A nanobody against a DUF1642 domain-containing protein of Enterococcus faecalis

The starting design is a 120-residue nanobody that sits against a surface formed mostly by loops of the target, a DUF1642 domain-containing protein from Enterococcus faecalis. All structures and binding changes here come from a prediction model and its score for the interface, not from experiment.

Target sequence: MMNTNEKEQLYYVDFINDGDVHKRLILDHENGKYNIVDWSDNLIGLVQEMFTEQEIKAIDERYWPFAVKLEEE

Starting nanobody, numbered sequentially rather than by an antibody scheme: QVQLQESGGGLVQAGGSLRLSCAASGSVFSVLNAGWYRQAPGKEREQVAGINYGGNTYYADSVKGRFTISRDNDTVYLQMNSLKPEDTAVYYCAALIRDRNTPPAFRPYWGQGTQVTVSS

Folding the sequences together gives this model.
């Protein structure tokens, strides 16, 4: 279904989920590079931690199984 | 066209408070991570606060306990209490924003800045 106000679903990409430690894909908009960081370290700078399905698959289709759906109100 | 606009700056006496607002306007589809930055004359720009989509926050050590970042959808705020002359700077809002009219990529946007001057 397509509409005039496009809705998009955003996902985190989380590779490790051992206790309270998460390894998460981020895009650093200062240098354009992808990094995998600890969840607690992702708030310094202009860092993108959420992606659409299309974005994740464009990076690497093998990342898609690690997508975690964003919970909204 | 997406724009960020800061407001709430001005002149205040030391010990006083100011509340900065940063409104995203135009064809905004969504606002992801946002932050407040400041730059004093002759100094490099520094991040003073950040907030992600989930509400987690970051503060520079120099402002912890005095500044509070918050958000309400497309508007980001910075409550500045116990202001010091050292806080004098131009304050900038920055955010990752997805434009409704462009391909599905977040892009960094910056406001034009609002002057905060703290007199002793």
């Amino acid at each position: 279904m397509m509409n005039t106000n496009e809705k998009e679903q955003l996902y985190y990409v989380d590779f490790i989920n051992d206790g309270d430690v998460h390894k998460r894909l981020i895009l650093d908009h200062e240098n354009g590079k992808y990094n995998i960081v600890d969840w607690s370290d992702n708030l310094i700078g202009l860092v993108q931690e959420m992606f659409t399905e299309q974005e994740i698959k464009a990076i690497d289709e093998r990342y898609w199984p690690f997508a975690v759906k964003l919970e909204e109100e | 066209q997406v724009q960020l606009q800061e407001s709430g700056g001005g002149l205040v006496q030391a010990g006083g408070s100011l509340r900065l607002s940063c409104a995203a306007s135009g064809s905004v589809f969504s606002v992801l991570n946002a932050g407040w930055y400041r730059q004093a004359p002759g100094k490099e720009r520094e991040q003073v606060a950040g907030i992600n989509y989930g509400g987690n926050t970051y503060y520079a050590d120099s402002v912890k306990g005095r500044f509070t970042i918050s958000r309400d959808n497309d508007t980001v705020y910075l409550q500045m209490n116990s202001l010091k002359p050292e806080d004098t700077a131009v304050y900038y809002c920055a955010a990752l924003i997805r434009d409704r009219n462009t391909p599905p990529a977040f892009r960094p946007y910056w406001g034009q800045g609002t002057q905060v001057t703290v007199s002793s």

The binder's Leu32, Ala94, Leu96, Phe106 and Trp110 gather around the target's Leu46, Gln48 and Met50, while its Asn33 and Gln47 hydrogen-bond to the nearby target backbone. To one side, the binder's Phe29, Ser30 and Arg98 meet the target's Glu8. Each mutant is made from, and compared with, the current lead, initially this design.

The first mutant is S30T+L32I+Y53R+L96N. Binder Ser30 hydrogen-bonds to the target's Glu8, Leu32 rests on its Gln48 and Met50, Tyr53 on Met50 and Leu70, and Leu96 on His29, Leu46 and Gln48. The result is a predicted loss, with no reliable placement of the binder. Making two hydrophobic contacts polar may be responsible.

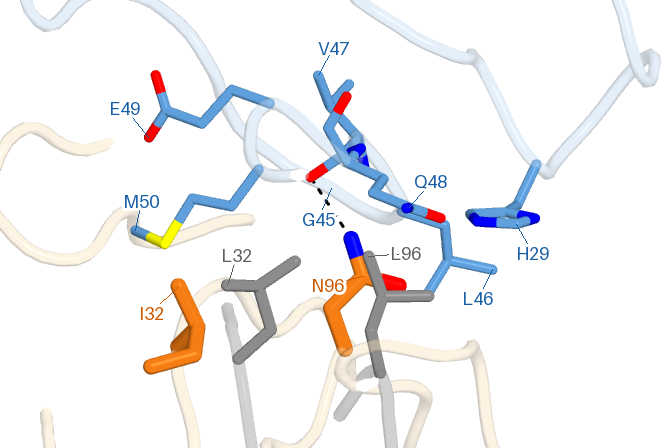
L96N and L32I near target His29, Leu46, Gln48 and Met50, with old side chains gray, new ones orange and target residues blue. Here and below, any dashes link polar atoms that lie close in one sampled model; the description keeps to bonds found in a majority of the models.

Y53F+Y58S+L96R+F106H alters Tyr53 and Leu96 again, along with Tyr58, which lies against the target's Leu43 and Ile44, and Phe106, which covers its Leu10 and Gln48. This is a far poorer predicted binder. No dependable pose emerges, plausibly because three nonpolar contacts give way to polar or charged groups.

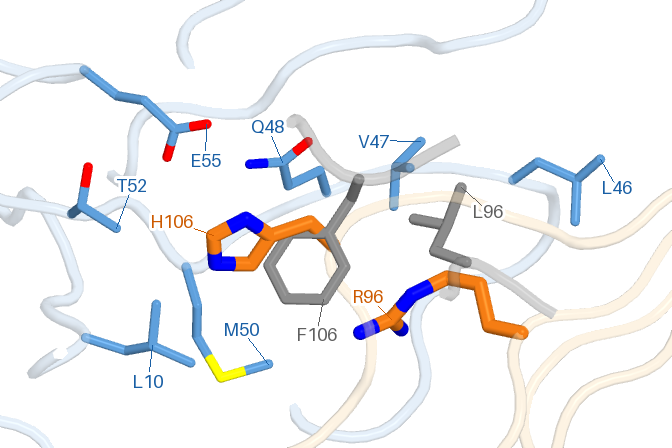
F106H and L96R beside target Leu10, Leu46 and Gln48.

In F29Y+Y58A+R98K+F106L, two aromatic contacts shrink, and Phe29 and Arg98, both touching the target's Glu8, are replaced. Arg98 also forms salt bridges to Glu8 and Glu55. The mutant is inferior by the score and its position is uncertain. Keeping charge or hydrophobicity may not suffice when shape changes.

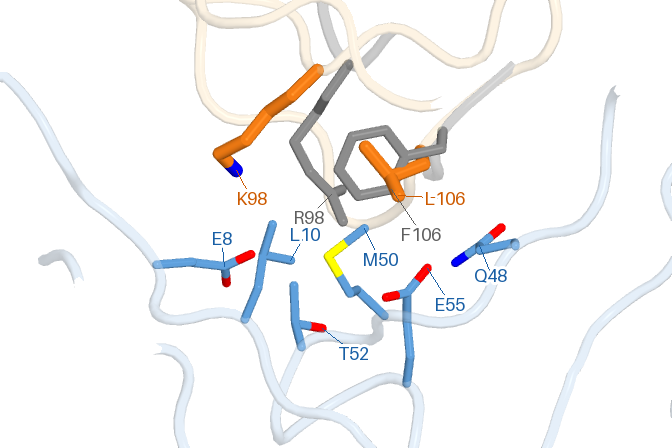
F106L and R98K with target Glu8, Leu10, Gln48 and Glu55.

L96M+P104D replaces the leucine beside the target's Leu46 and a proline that grazes its Gln54 and Glu55. A large predicted loss follows, leaving the binding mode unresolved. Methionine may fit less snugly than branched leucine, or the aspartate may be repelled by Glu55.

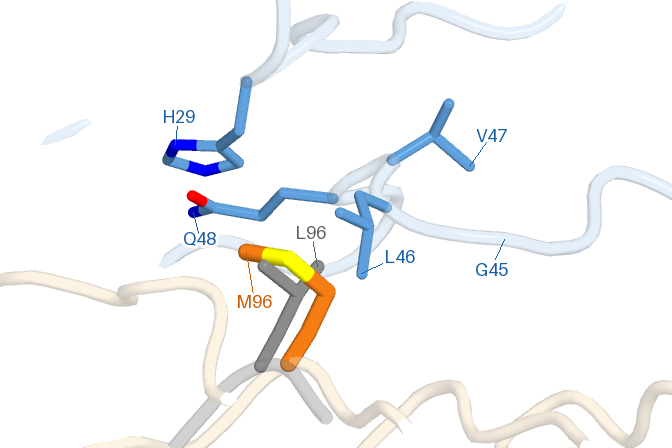
L96M near target His29, Leu46 and Gln48.

Y53N+G54V+A105G+R107L removes the tyrosine lying on the target's Met50 and Leu70. Ala105 only brushes target Glu55, and Gly54 and Arg107 have no lasting contact. The combination is a predicted gain and becomes the current lead. Asn53 lightly touches the target's Leu10 and Met50, Val54 its Met50 and Leu70, and Gly105 its Glu55, while Leu107 stays clear. Binder Asn33 now also contacts target Gly45 and bonds to its backbone, although Asn52 loses a hydrogen bond to target Glu49 and Arg98 lies less closely against Glu8. The binder may be better seated, but no single substitution can take the credit.

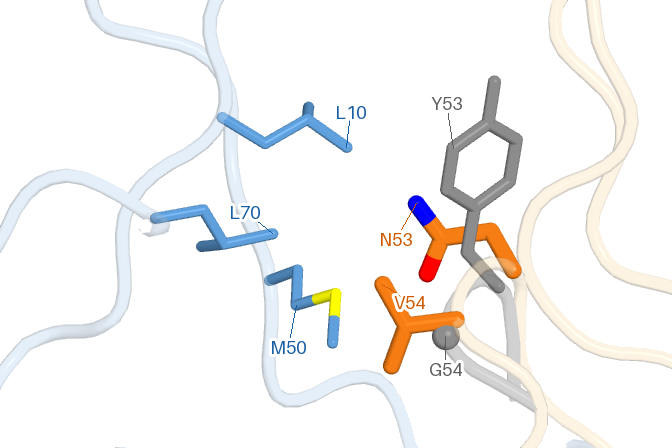
Y53N and G54V by target Leu10, Met50 and Leu70, with the old binder superimposed on the new pose.

N56S+T102S changes an asparagine skimming the target's Ile44 and a threonine away from the interface. The pair is predicted to be harmless but no improvement, and is not kept. Both serines behave like their predecessors, as might be expected of mild peripheral changes.

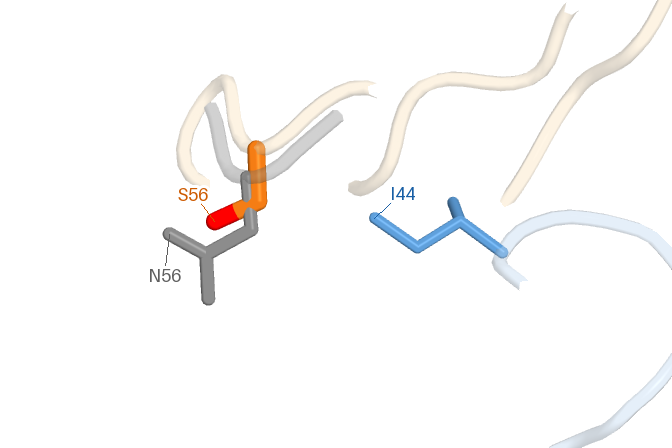
N56S next to target Ile44.

N33L+R98N+R100H+P104A removes Asn33, which bonds to the backbone of the target's Gly45 and Val47, and Arg98, paired with its Glu8. Pro104 now rests on target Gln54, and Arg100 is free. The mutant is a poorer predicted binder. It docks differently, with Leu33 against the target's Ile16, Asp18 and Lys23, Ala104 against its Tyr34 and Tyr63, and Asn98 and His100 unengaged. Losing two polar anchors probably releases the original pose.

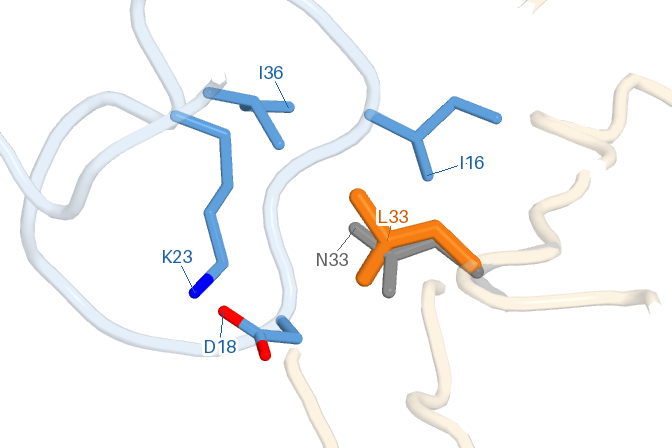
N33L among target Ile16, Asp18 and Lys23, with the old binder superimposed on the new pose.

V31I+N101G involves two residues without steady target contacts. Predicted binding is essentially unchanged, and the current lead stays. Neither replacement engages the target, which likely explains the indifference.

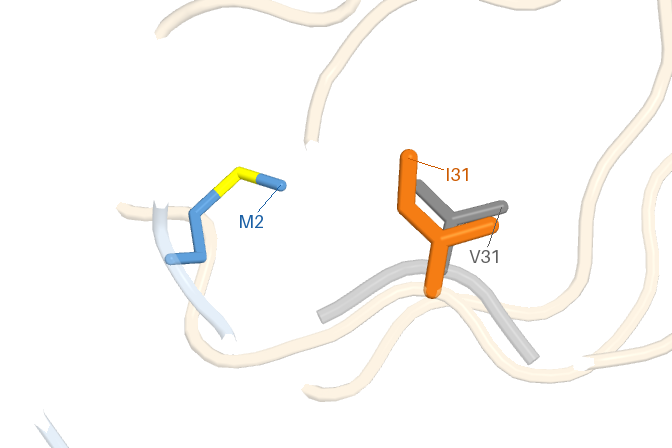
V31I with target Met2.

N56S+P103G revisits the asparagine near the target's Ile44 and replaces a CDR3 proline that has no regular partner. This mutant is superior by the score and becomes the current lead. Ser56 still only skims Ile44 and Gly103 makes no contact, but binder Ser30 regains a hydrogen bond to target Glu8. Since N56S made no difference alongside T102S, the glycine is the likelier contributor, perhaps by letting the loop relax, though it is never tested alone.

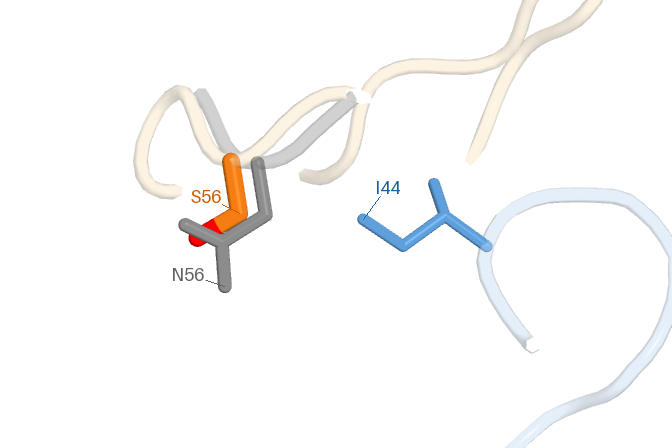
N56S and target Ile44.

N33I+L96R changes both the asparagine holding the target backbone and the leucine lying across its His29, Leu46 and Gln48. It is predicted to be very harmful, and no credible complex forms. Isoleucine cannot supply side-chain hydrogen bonds, and arginine would bring a charge against Leu46.

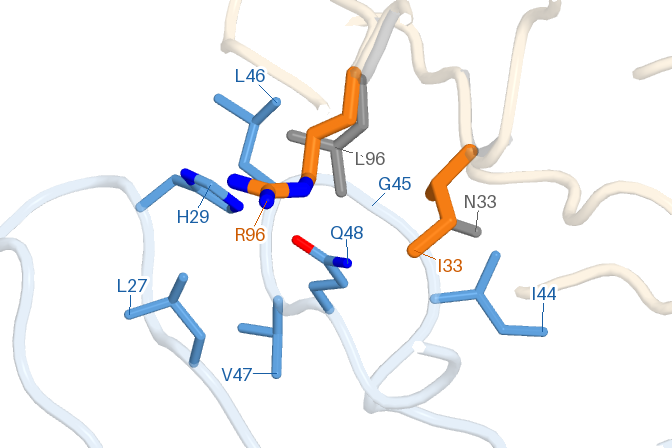
L96R and N33I along target His29 and Gly45 to Gln48, overlaid on the current lead's pose.

P104R+F106R replaces the proline on the target's Gln54 and the phenylalanine on its Leu10 and Gln48, whose backbone also bonds to Glu55. The predicted loss is large, and the pose becomes indeterminate. Any attraction to nearby glutamates apparently fails to repay the lost ring contacts.

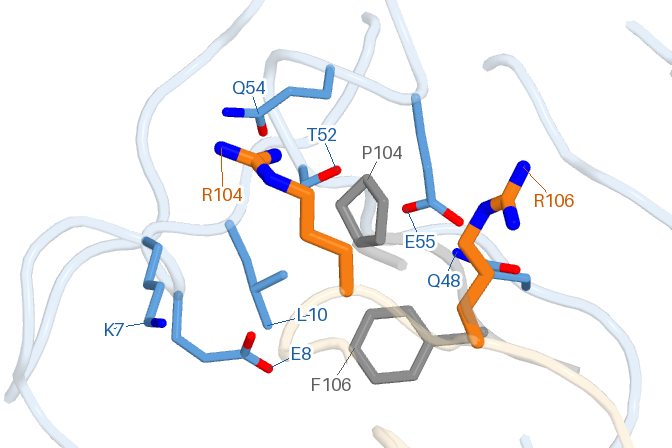
F106R and P104R near target Leu10, Gln48, Gln54 and Glu55, overlaid on the current lead's pose.

L32S+I51V+G105D+P108L changes Leu32, on the target's Gln48 and Met50, and Pro108, on its His29. Ile51 and Gly105 just reach target Ile44 and Glu55, respectively. The mutant is much inferior by the score and cannot be placed with confidence. Lost hydrophobic cover, an acid beside Glu55 and a reshaped CDR3 could each contribute.

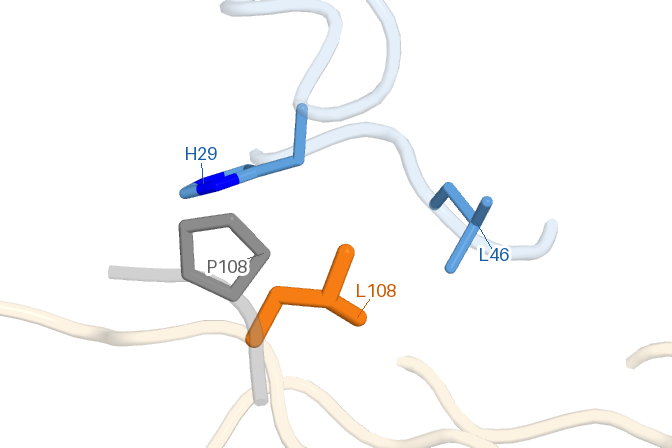
P108L beside target His29 and Leu46.

N53K+S56N exchanges an asparagine in light contact with the target's Leu10, Met50 and Leu70, and restores the original residue near its Ile44. The predicted effect is neutral, so neither is adopted. Lys53 forms a salt bridge with target Glu8 and leans on Leu10, binder Asn52 settles on Met50, and Asn56 grazes Ile44. The added contacts do not explain the unchanged outcome.

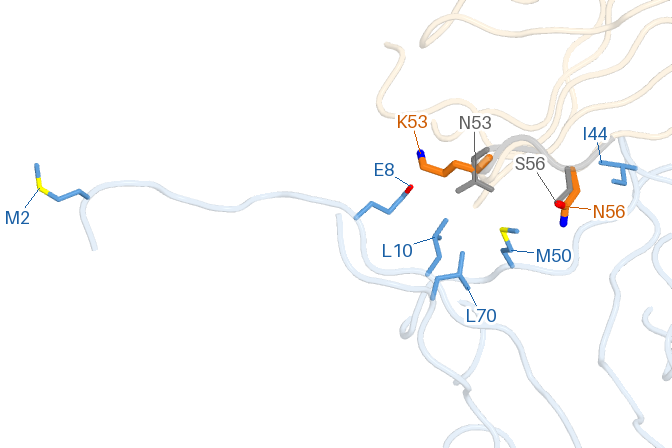
N53K and S56N with target Glu8, Leu10 and Ile44.

N33R+T57L+G105Y+F106L alters the backbone-binding Asn33 and the Phe106 ring over target Leu10, plus Thr57 and Gly105, which brush the target's Ile44 and Glu55. This is a much poorer predicted binder, without a trustworthy pose. Arginine is probably too long to reproduce the asparagine's bonds, and leucine may cover less than phenylalanine.

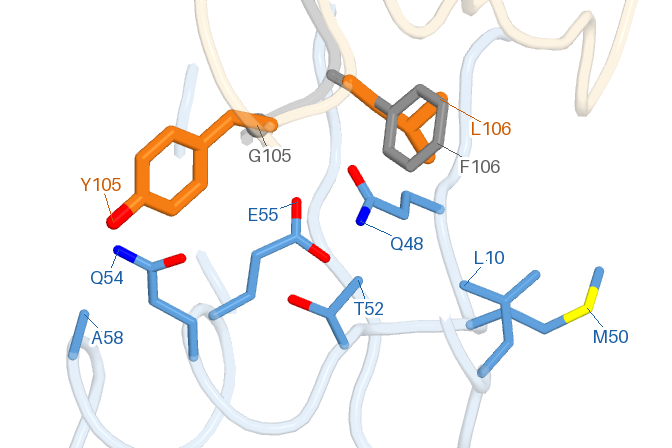
F106L and G105Y near target Leu10, Gln48 and Glu55.

N33T+N52M pairs another substitution of Asn33 with one at Asn52, which is marginally in touch with the target's Ile44 and Met50. The outcome is a large predicted loss, with no settled orientation. Threonine is polar, but its single hydroxyl may be unable to bridge Gly45 and Val47 as an amide does.

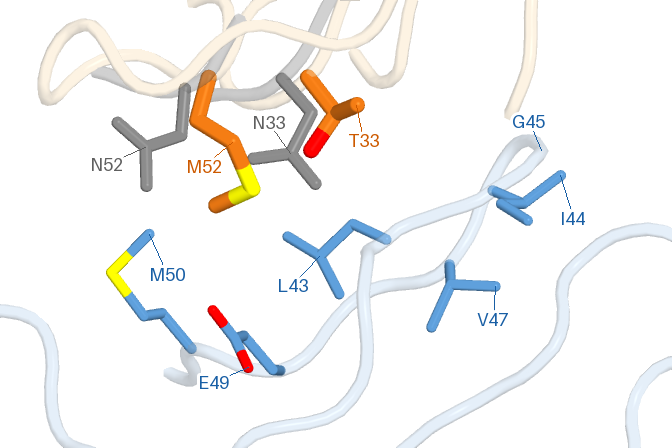
N33T and N52M by target Ile44, Gly45, Val47 and Met50.

N33H+Y58F puts a ring in place of the same asparagine and removes the hydroxyl from Tyr58, now only fringing the target's Ile44. The pair is predicted to be harmful. Phe58 lies more fully on Ile44, while His33 bonds to target Glu49 and touches Met50 instead of holding the backbone. These new partners seem a poor exchange for Gly45 and Val47.

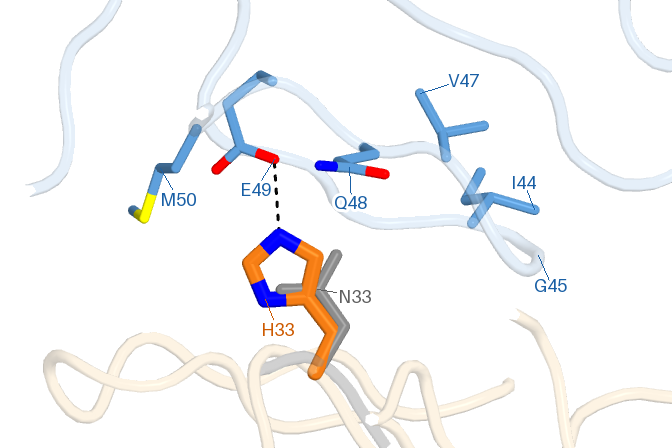
N33H with target Gly45, Val47, Glu49 and Met50.

I51V+V54W+Y58D+L107K changes four light contacts: Ile51 and Tyr58 with the target's Ile44, Val54 with its Met50 and Leu70, and Leu107 with its His29. By the score, the mutant is far inferior. Trp54 covers Met50 and Leu70 and Asp58 meets target Asn42 and Ile44, but Val51 and Lys107 lose touch, and the bond from binder Ser30 to Glu8 disappears. A charge against Ile44 may be costly, although the contacts hardly account for so large a drop.

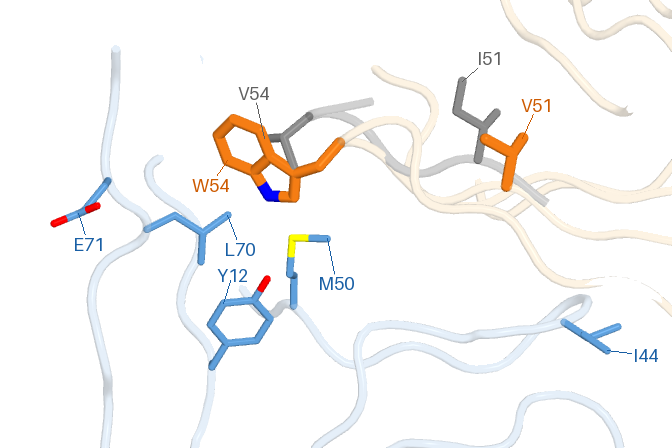
V54W and I51V near target Ile44, Met50 and Leu70.

I51F+L96A enlarges the residue bordering the target's Ile44 and shortens the one on its His29, Leu46 and Gln48. A large loss is predicted, and the docking is unreliable. Alanine would leave a gap, consistent with a need for leucine's shape, though phenylalanine might also crowd CDR2.

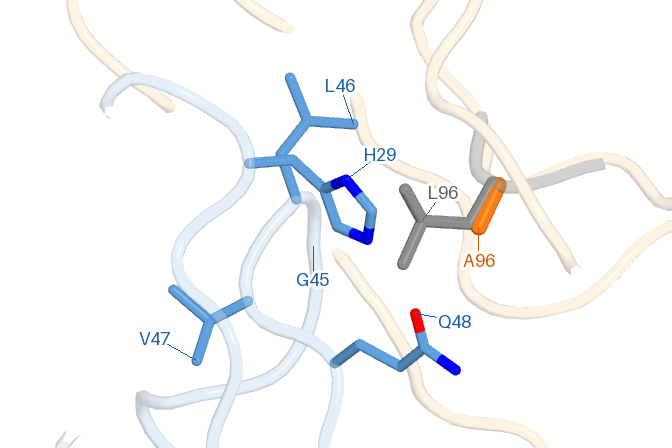
L96A facing target His29, Leu46 and Gln48, overlaid on the current lead's pose.

F29P+L96D replaces the ring against the target's Glu8 and that same leucine. The mutant is predicted to be severely harmful, with no convincing pose. Burying an aspartate beside Leu46 is probably expensive, and proline may distort CDR1.

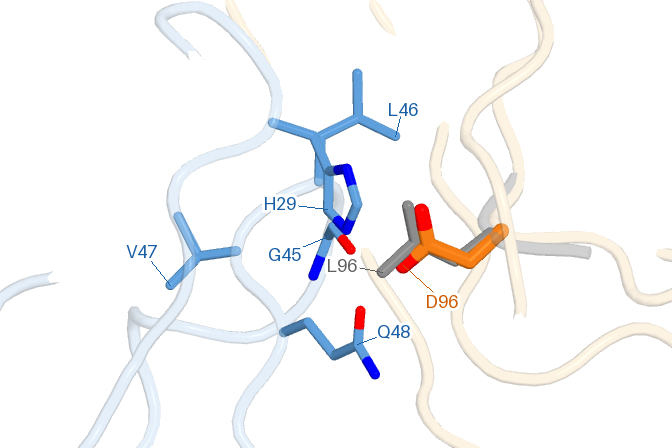
L96D beside target His29, Leu46 and Gln48, overlaid on the current lead's pose.

The best design overall is therefore Y53N+G54V+N56S+P103G+A105G+R107L. It is a far better predicted binder than the start, although its modelled interface is only moderately confident.

Final sequence: QVQLQESGGGLVQAGGSLRLSCAASGSVFSVLNAGWYRQAPGKEREQVAGINNVGSTYYADSVKGRFTISRDNDTVYLQMNSLKPEDTAVYYCAALIRDRNTGPGFLPYWGQGTQVTVSS

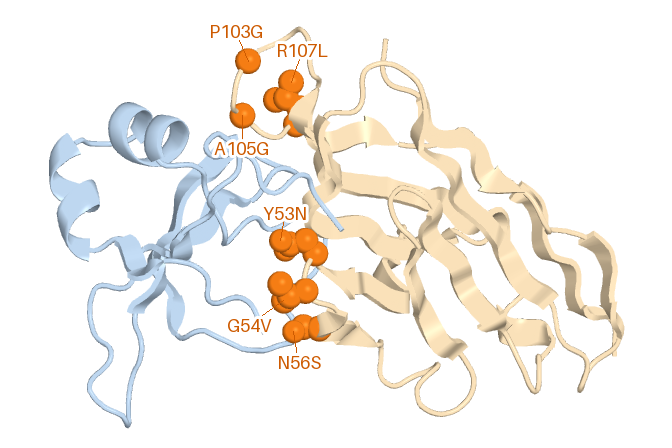
The final complex, with the target pale blue, the binder pale orange and side chains that differ from the start as orange spheres.

The predictions favor a binder that covers the target's Leu46, Gln48 and their neighbors with well-fitted hydrophobic side chains: leucine at 32 and 96 and phenylalanine at 106, supported by Ala94, Pro104, Pro108 and Trp110. They also favor a compact amide at 33 to hold the backbone of target Gly45 and Val47. Every mutant altering 33, 96 or 106 is a predicted loss, although each carries other substitutions too. In the final model, the binder's framework Tyr37 and Gln47 bond to the same stretch of backbone, its Arg45 pairs with target Glu30, and its Phe29, Ser30 and Arg98 surround target Glu8.

The predicted gains come with changes at the rim, including a small polar residue at 53, valine at 54 and glycines at 103 and 105. The predictions argue against charging, shrinking or reshaping the central hydrophobic residues, replacing Asn33 and, more tentatively, placing acids near the target's Glu55 or Ile44.